# Replacements in a nanobody against a DUF2007 protein

An isoleucine near the start of a helix stood out on our target, a DUF2007 domain-containing protein from Gammaproteobacteria, because hydrophobic side chains of the starting nanobody gathered around it. Nothing here was measured: every structure and every effect is a prediction.

The target sequence: MKPVYHPQNTIEAHLIRGMLAQQGIECVIQGEYLQGGLGELPMAGTLAVLVSENTFDSAREIIASYEQSLLA

The starting nanobody: QVQLQESGGGLVQAGGSLRLSCAASERLSGIVFDGWFRQGPGKEREFAAAIMGRNGIAYYADSVKGRFTISRDNDKNTVYLQMNSLKPDDTAVYYCAAMVRRPDEDSGTLKLDVYWGQGTQVTVSS

Folding the sequences together gives this model.
């Protein structure tokens, strides 16, 4: 498993998961349980989206498109 | 501040349909996406659906794909979740959320602010 993105919050993390899942890419959100669960506490700087090594390049392509949409 | 308010929850029999609405108290600019999350009894809050603010592309969790449809009416500042073919496993509190971008000139990065609704109960009986 390799980190492919570091979300700013759990909402962004789950959006990324949904985007990847729609393309058949499974992922793990690391760090969302450090302070008592999803959505109850801020997850400052510890969130990561992890994918398998064989899906990393495909996942990065999807995420790069998303990142460009943030900059517009 | 901006407030999100869900409506349309309730009790429905399995196989039935509900339409949830999420109204914002004021227009939000810079929306990255609007989304729906849900929390079932004894479970953690999980992603259900999202619609991107810029291109309108929708994303769904596998558990709801094909049964739920998210949409947005920009004129009414409202996001909808059409839920069809409901199952008892869909029983949850449904929360809407909006994520908006905010440029942070101090750090040179783009900050993402999140607004949550208070939740609406959906109960699907067999």
């Amino acid at each position: 498993m390799k980190p492919v993105y570091h979300p700013q919050n759990t909402i962004e993390a789950h959006l990324i998961r949904g985007m990847l899942a729609q393309q058949g890419i499974e992922c793990v959100i690391q760090g969302e349980y450090l302070q008592g669960g999803l959505g109850e506490l801020p997850m400052a700087g510890t969130l990561a989206v992890l994918v398998s090594e064989n899906t990393f390049d495909s996942a990065r392509e999807i995420i790069a498109s998303y990142e460009q949409s943030l900059l517009a | 501040q901006v407030q999100l308010q869900e409506s349309g929850g309730g009790l429905v029999q399995a196989g039935g349909s509900l339409r949830l609405s999420c109204a914002a108290s004021e227009r939000l600019s810079g929306i990255v996406f609007d989304g729906w999350f849900r929390q079932g009894p004894g479970k953690e809050r999980e992603f259900a659906a999202a619609i991107m603010g810029r291109n309108g592309i929708a994303y769904y969790a596998d558990s709801v794909k094909g049964r739920f449809t998210i949409s947005r009416d920009n004129d009414k500042n409202t996001v909808y979740l059409q839920m069809n073919s409901l199952k008892p496993d869909d029983t949850a509190v449904y929360y809407c959320a909006a994520m908006v971008r905010r440029p942070d000139e101090d750090s040179g990065t783009l900050k993402l602010d999140v607004y949550w609704g208070q939740g609406t109960q959906v109960t699907v009986s067999s």

That residue was the target's Ile11, in a mostly helical site that also included Gln8, Leu15 to Gln22, and Ser65 to Ala72. Numbering ran sequentially along each chain, with no antibody scheme. Each mutant was compared with the baseline, the best design up to then. Throughout, replaced residues belong to the binder and the residues they touch belong to the target.

## Y59T, K111Y and L112S

Tyr59, in CDR2, lay against Met19 and Gln22. In CDR3, Lys111 grazed Gln8, while Leu112 rested on Gln8 and Glu12 and made a backbone hydrogen bond to Gln8. These replacements weakened predicted binding. No reliable pose emerged, perhaps because two large contacting side chains had become small and polar.

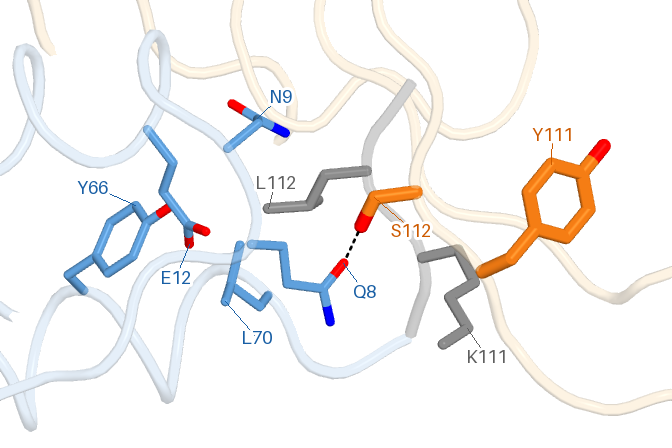
L112S and K111Y near Gln8 and Glu12, with old side chains gray, new ones orange and target residues blue. These views use one predicted model apiece and draw its polar contacts as dashes; the discussion ignores those that don't recur across predictions.

## Y59R, A97D and L112H

Tyr59 and Leu112, with the same contacts, changed alongside Ala97, which had no lasting partner. The predicted change in binding was a large decrease. The binder found no convincing position, and the new charges or the loss of leucine could each have contributed.

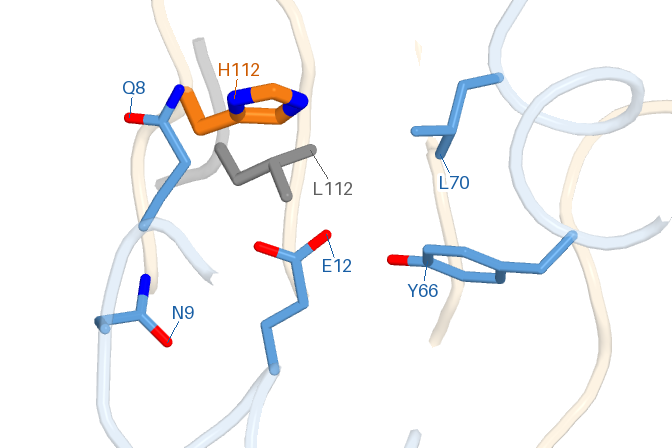
L112H near the target's Gln8, Asn9 and Glu12.

## R101K and K111V

Arg101, in CDR3, brushed Ser69 and Leu70, and Lys111 brushed Gln8. With these replacements, the modelled complex was about as tight as the baseline. Lys101 hydrogen-bonded to the backbone of Ser69, Leu70 and Ala72, but the binder's Ala58 and Tyr60 lost their backbone bonds to Gln22. Gain and loss may have cancelled.

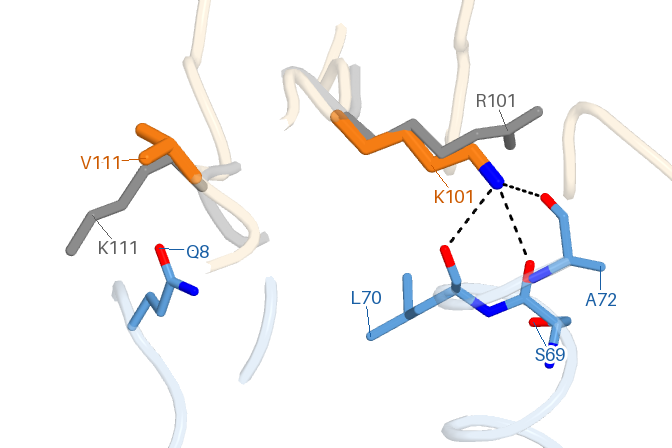
R101K and K111V with the target's Gln8, Ser69, Leu70 and Ala72.

## Y59R and M99L

Tyr59 covered Met19 and Gln22, and Met99, in CDR3, leaned on Glu12. Upon replacement, the complex was predicted to form less readily. There was no dependable pose to inspect, though a charged arginine seemed a poor partner for Met19.

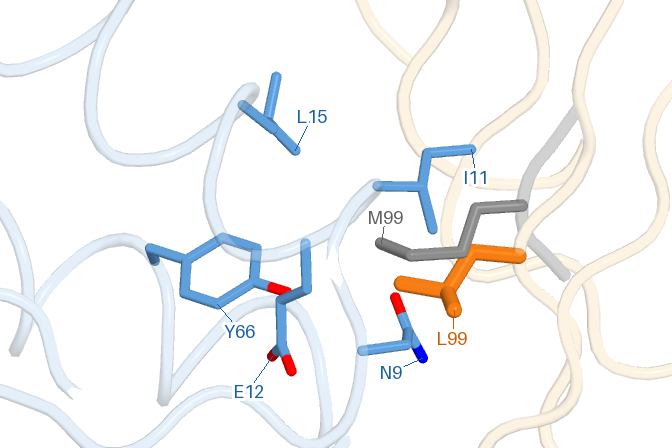
M99L near the target's Ile11, Glu12 and Leu15.

## R54S and I57N

In CDR2, Arg54 lay along Ser69 and Ala72, while Ile57 had no persistent contact. The call here was that predicted binding stayed about flat. Ser54 only skimmed Ser69 and Asn57 remained clear of the target, suggesting that the arginine contributed little at this stage.

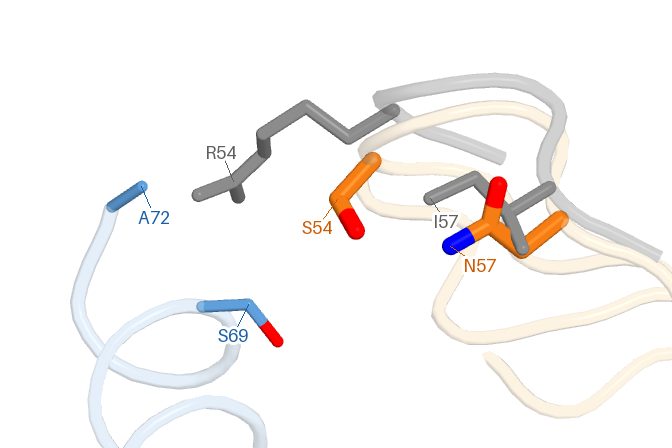
R54S and I57N with the target's Ser69 and Ala72.

## G53A and A58T

Gly53 had no regular partner, and Ala58 bonded to Gln22 through its backbone. The pair left predicted binding essentially unchanged. Thr58 hardly reached Gln22, and the binder's Tyr60 lost its bond there too, so those bonds appeared dispensable.

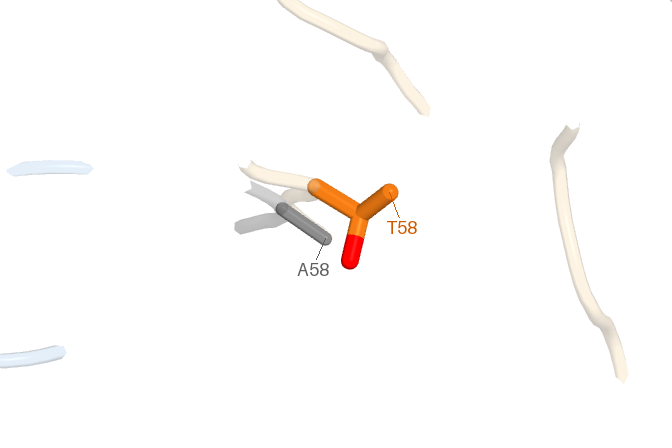
A58T, with no target residue close enough to be drawn.

## A58T, Y59I and V100T

Ala58 bonded to Gln22, Tyr59 sat on Met19 and Gln22, and Val100 made no sustained contact. The predicted change in binding was an increase, and this mutant became the baseline. Thr58 gave up its bond, but Ile59 added Gly18 to the tyrosine's partners, and the binder's Arg101 gained a bond to the Leu70 backbone. Glycine leaves room on a helix surface that a branched hydrocarbon could plausibly fill, although Y59I was not tested alone.

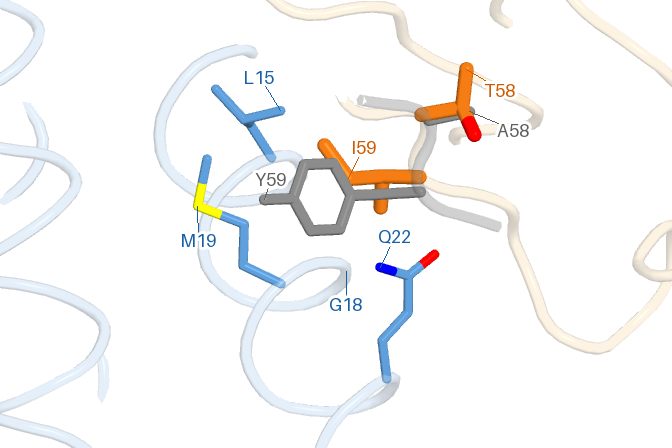
Y59I and A58T by the target's Leu15, Gly18, Met19 and Gln22.

## F33Y, A50F and T58Y

Phe33, in CDR1, pressed on Ile11 and Leu15. Ala50 just reached Leu15, and Thr58 just reached Gln22. With these replacements, the modelled complex was much weaker. Yet Tyr33 added Tyr66, Phe50 met Ile11, His14 and Leu15, and Tyr58 bonded to Gln22 through its backbone. The binder's Tyr60 lost its Gln22 bond and Arg54 left Ala72. Crowding, or a hydroxyl among nonpolar groups, may have outweighed the added contact.

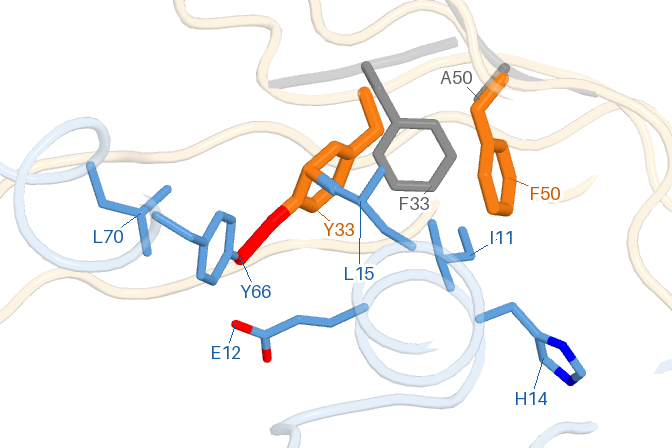
F33Y and A50F near Ile11, His14, Leu15 and Tyr66, with the old binder laid onto the new pose.

## F33L, I59V and R101Y

Phe33 touched Ile11 and Leu15, Ile59 spanned Gly18, Met19 and Gln22, and Arg101 bonded to Leu70. Upon replacement, the complex was expected to form less readily. Leu33 kept its partners, but Val59 touched only Leu15 and Gly18, and Tyr101 lost the hydrogen bond. The shorter reach at 59 and the missing bond were both plausible causes.

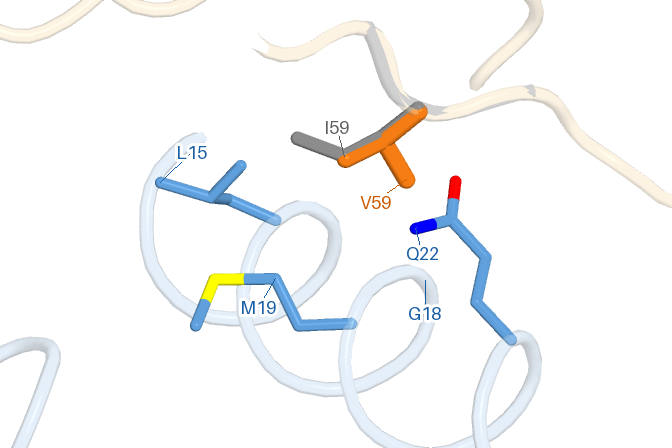
I59V near Leu15, Gly18, Met19 and Gln22, with the old binder laid onto the new pose.

## L112S and V114G

Leu112 held Gln8 and Glu12, and Val114 rested on Ile11. The call was that predicted binding went down. Ser112 lost Glu12 and the backbone bond to Gln8, and Gly114 merely grazed Asn9 and Ile11. The pose shifted, pulling the binder's Ile59 off Gly18 and Gln22, and a new salt bridge from its Glu44 to the target's Arg17 did not compensate. The two hydrophobic side chains had probably anchored the loop.

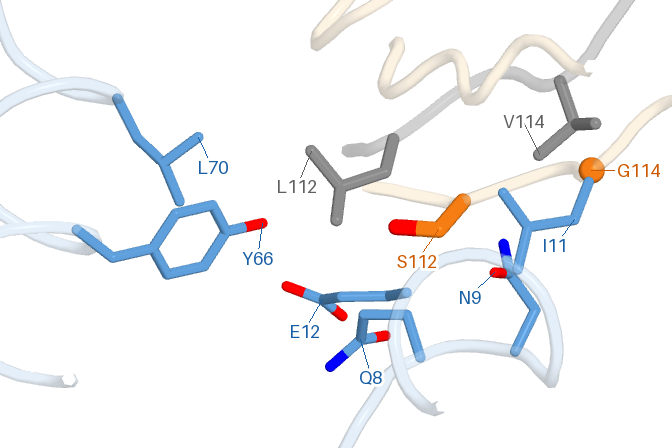
L112S and V114G near the target's Gln8, Asn9, Ile11 and Glu12.

## I59Q and R101I

Ile59 lay over Gly18, Met19 and Gln22, while Arg101 bonded to the Leu70 backbone. These replacements greatly weakened predicted binding. No trustworthy pose remained. Presumably a polar group suited the first spot badly, or a hydrocarbon the second.

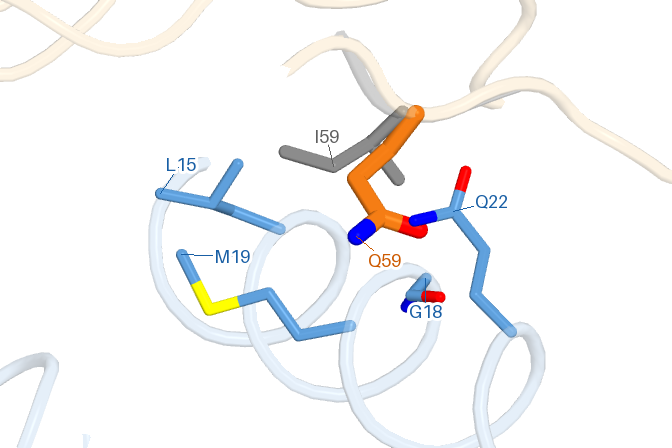
I59Q near Leu15, Gly18, Met19 and Gln22, with the mutant laid onto the earlier design's pose.

## M99H and R101I

Met99 contacted Glu12, and Arg101 both touched and bonded to Leu70. The predicted change in binding was a steep decrease. His99 met Ile11 instead of Glu12, and Ile101 still touched Leu70 but could offer no side-chain hydrogen bond. That loss may have mattered, as may a polar ring beside Ile11.

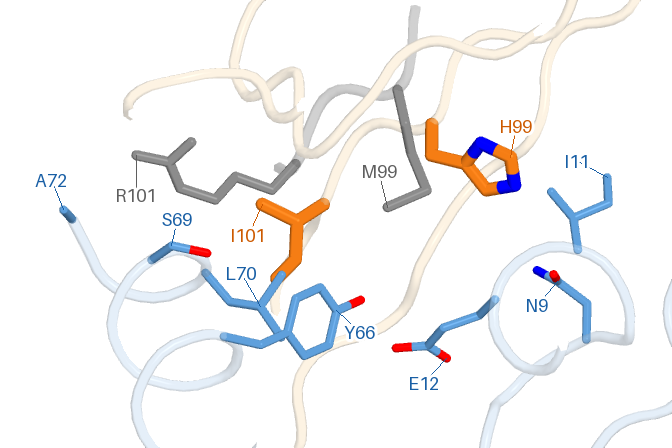
M99H and R101I near the target's Ile11, Glu12 and Leu70.

## P103R and K111V

Pro103, in CDR3, had no stable contact, and Lys111 skimmed Gln8. With these replacements, the modelled complex was tighter, and both entered the baseline. Arg103 brushed Leu71 and Val111 still skimmed Gln8, contacts too faint to explain the gain.

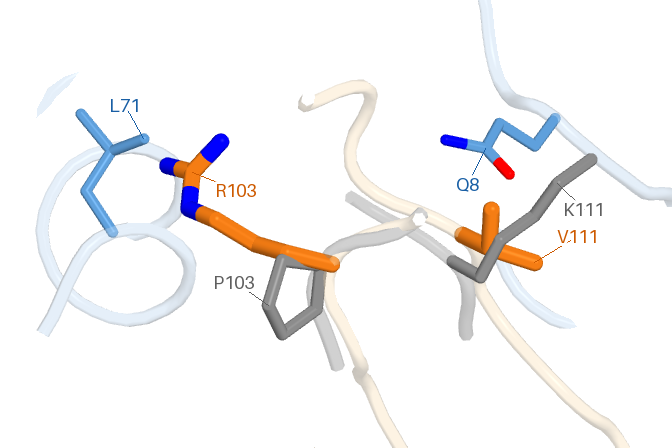
K111V and P103R with the target's Gln8 and Leu71.

## V32L, F33Y and V111I

Val32, in CDR1, sat on Tyr66 and Leu70, Phe33 sat on Ile11 and Leu15, and Val111 grazed Gln8. Upon replacement, the complex was predicted to form far less readily. Tyr33 kept its partners, but Leu32 lost Tyr66 and Ile111 lost Gln8. Despite gains elsewhere, the binder's Met52 left Tyr66, Ile59 left Met19 and Tyr60 lost its Gln22 bond. Extra bulk in CDR1 may have unseated CDR2.

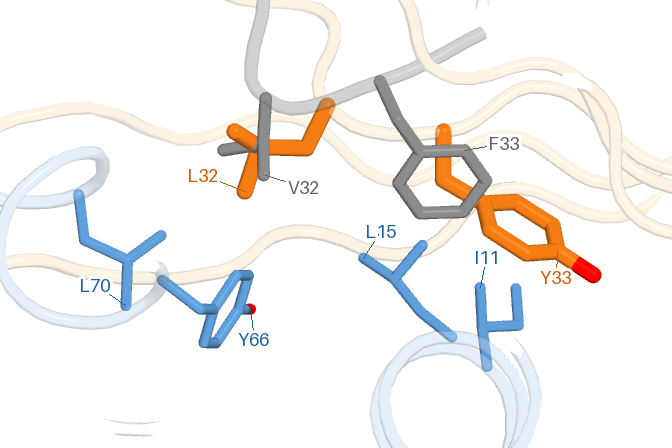
F33Y and V32L near the target's Ile11, Leu15, Tyr66 and Leu70.

## I59T, L110Y and L112D

Ile59 covered Gly18, Met19 and Gln22. Leu110 and Leu112 made backbone bonds to Gln8, with Leu110 against Leu70 and Leu112 against Gln8 and Glu12. The call was that predicted binding fell sharply. No credible pose survived. Asp112 might have repelled Glu12, though all three replacements made hydrophobic contact positions more polar.

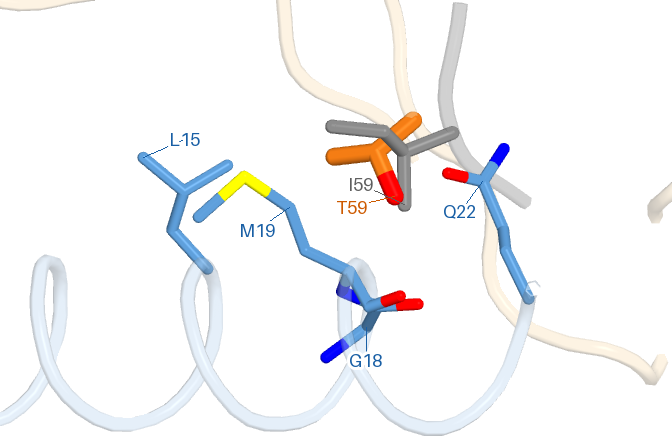
I59T near the target's Leu15, Gly18, Met19 and Gln22.

## G53A, I57N and M99V

Gly53 and Ile57 had no consistent partners, and Met99 lay against Glu12. These replacements strengthened predicted binding and joined the baseline. Ala53 and Asn57 stayed off the target and Val99 only brushed Ile11, but the binder's Arg54 gained hydrogen bonds to Gln68 and Ser69. The benefit was probably indirect, and no single replacement could claim it.

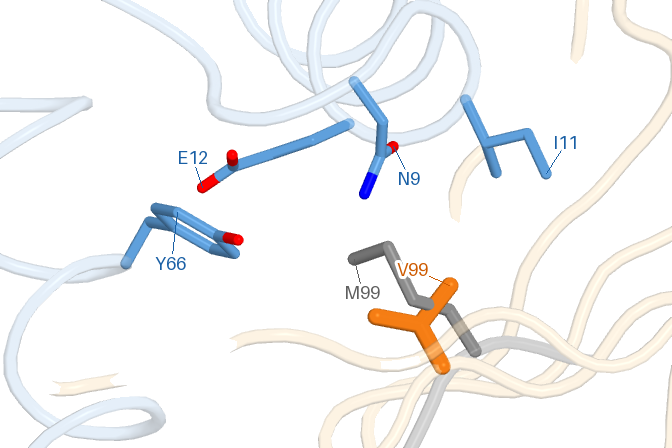
M99V near the target's Asn9, Ile11, Glu12 and Tyr66.

## I59K, R101L and V114P

By now Ile59 also reached Leu15, Arg101 bonded to the backbone of Ser69, Leu70 and Ala72, and Val114 still met Ile11. The predicted change in binding was a large decrease, with no secure pose. A charge at 59, the loss of hydrogen-bond donors at 101 and a backbone-restricting proline were all possible causes.

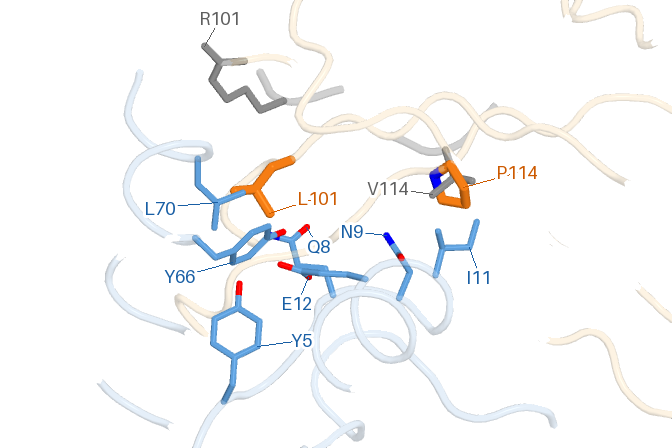
R101L and V114P near Ile11, Tyr66 and Leu70, with the mutant laid onto the earlier design's pose.

## What the predictions favor

The best design carried G53A, I57N, A58T, Y59I, M99V, V100T, P103R and K111V. It was predicted to bind far better than the start, with a confidently modelled interface.

Its sequence: QVQLQESGGGLVQAGGSLRLSCAASERLSGIVFDGWFRQGPGKEREFAAAIMARNGNTIYADSVKGRFTISRDNDKNTVYLQMNSLKPDDTAVYYCAAVTRRRDEDSGTLVLDVYWGQGTQVTVSS

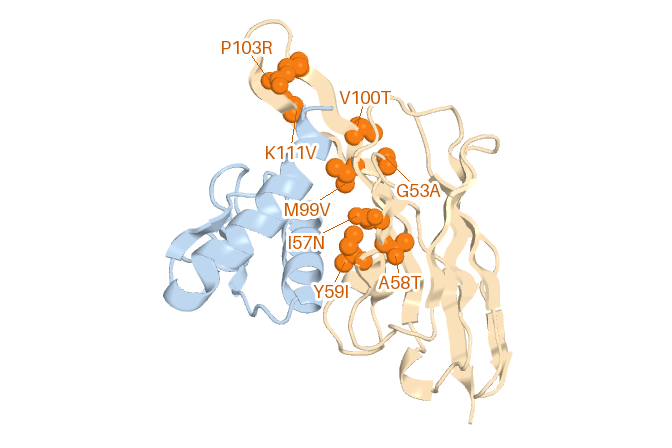
The final complex, with the target pale blue, the binder pale orange and side chains that differ from the start as orange spheres.

The predictions favored hydrophobic cover for the target's helices. The binder's Phe33, Phe37, Val114 and Trp116 surrounded Ile11, Val32 and Met52 met Tyr66, and Ile59 spanned Leu15, Gly18, Met19 and Gln22. Leucines at 110 and 112 supplied nonpolar contact and backbone bonds to Gln8.

At the target's far end, the predictions favored long, positively charged hydrogen-bond donors. The binder's Arg54 reached Gln68 and Ser69, and Arg101 reached the backbone from Ser69 to Ala72, where lysine also seemed tolerable.

Replacements mostly came in groups, so the warnings are inferences. The predictions argued against small polar or charged residues at binder positions 59 and 112, hydrophobic residues at 101, and added bulk at 32, 33 and 50.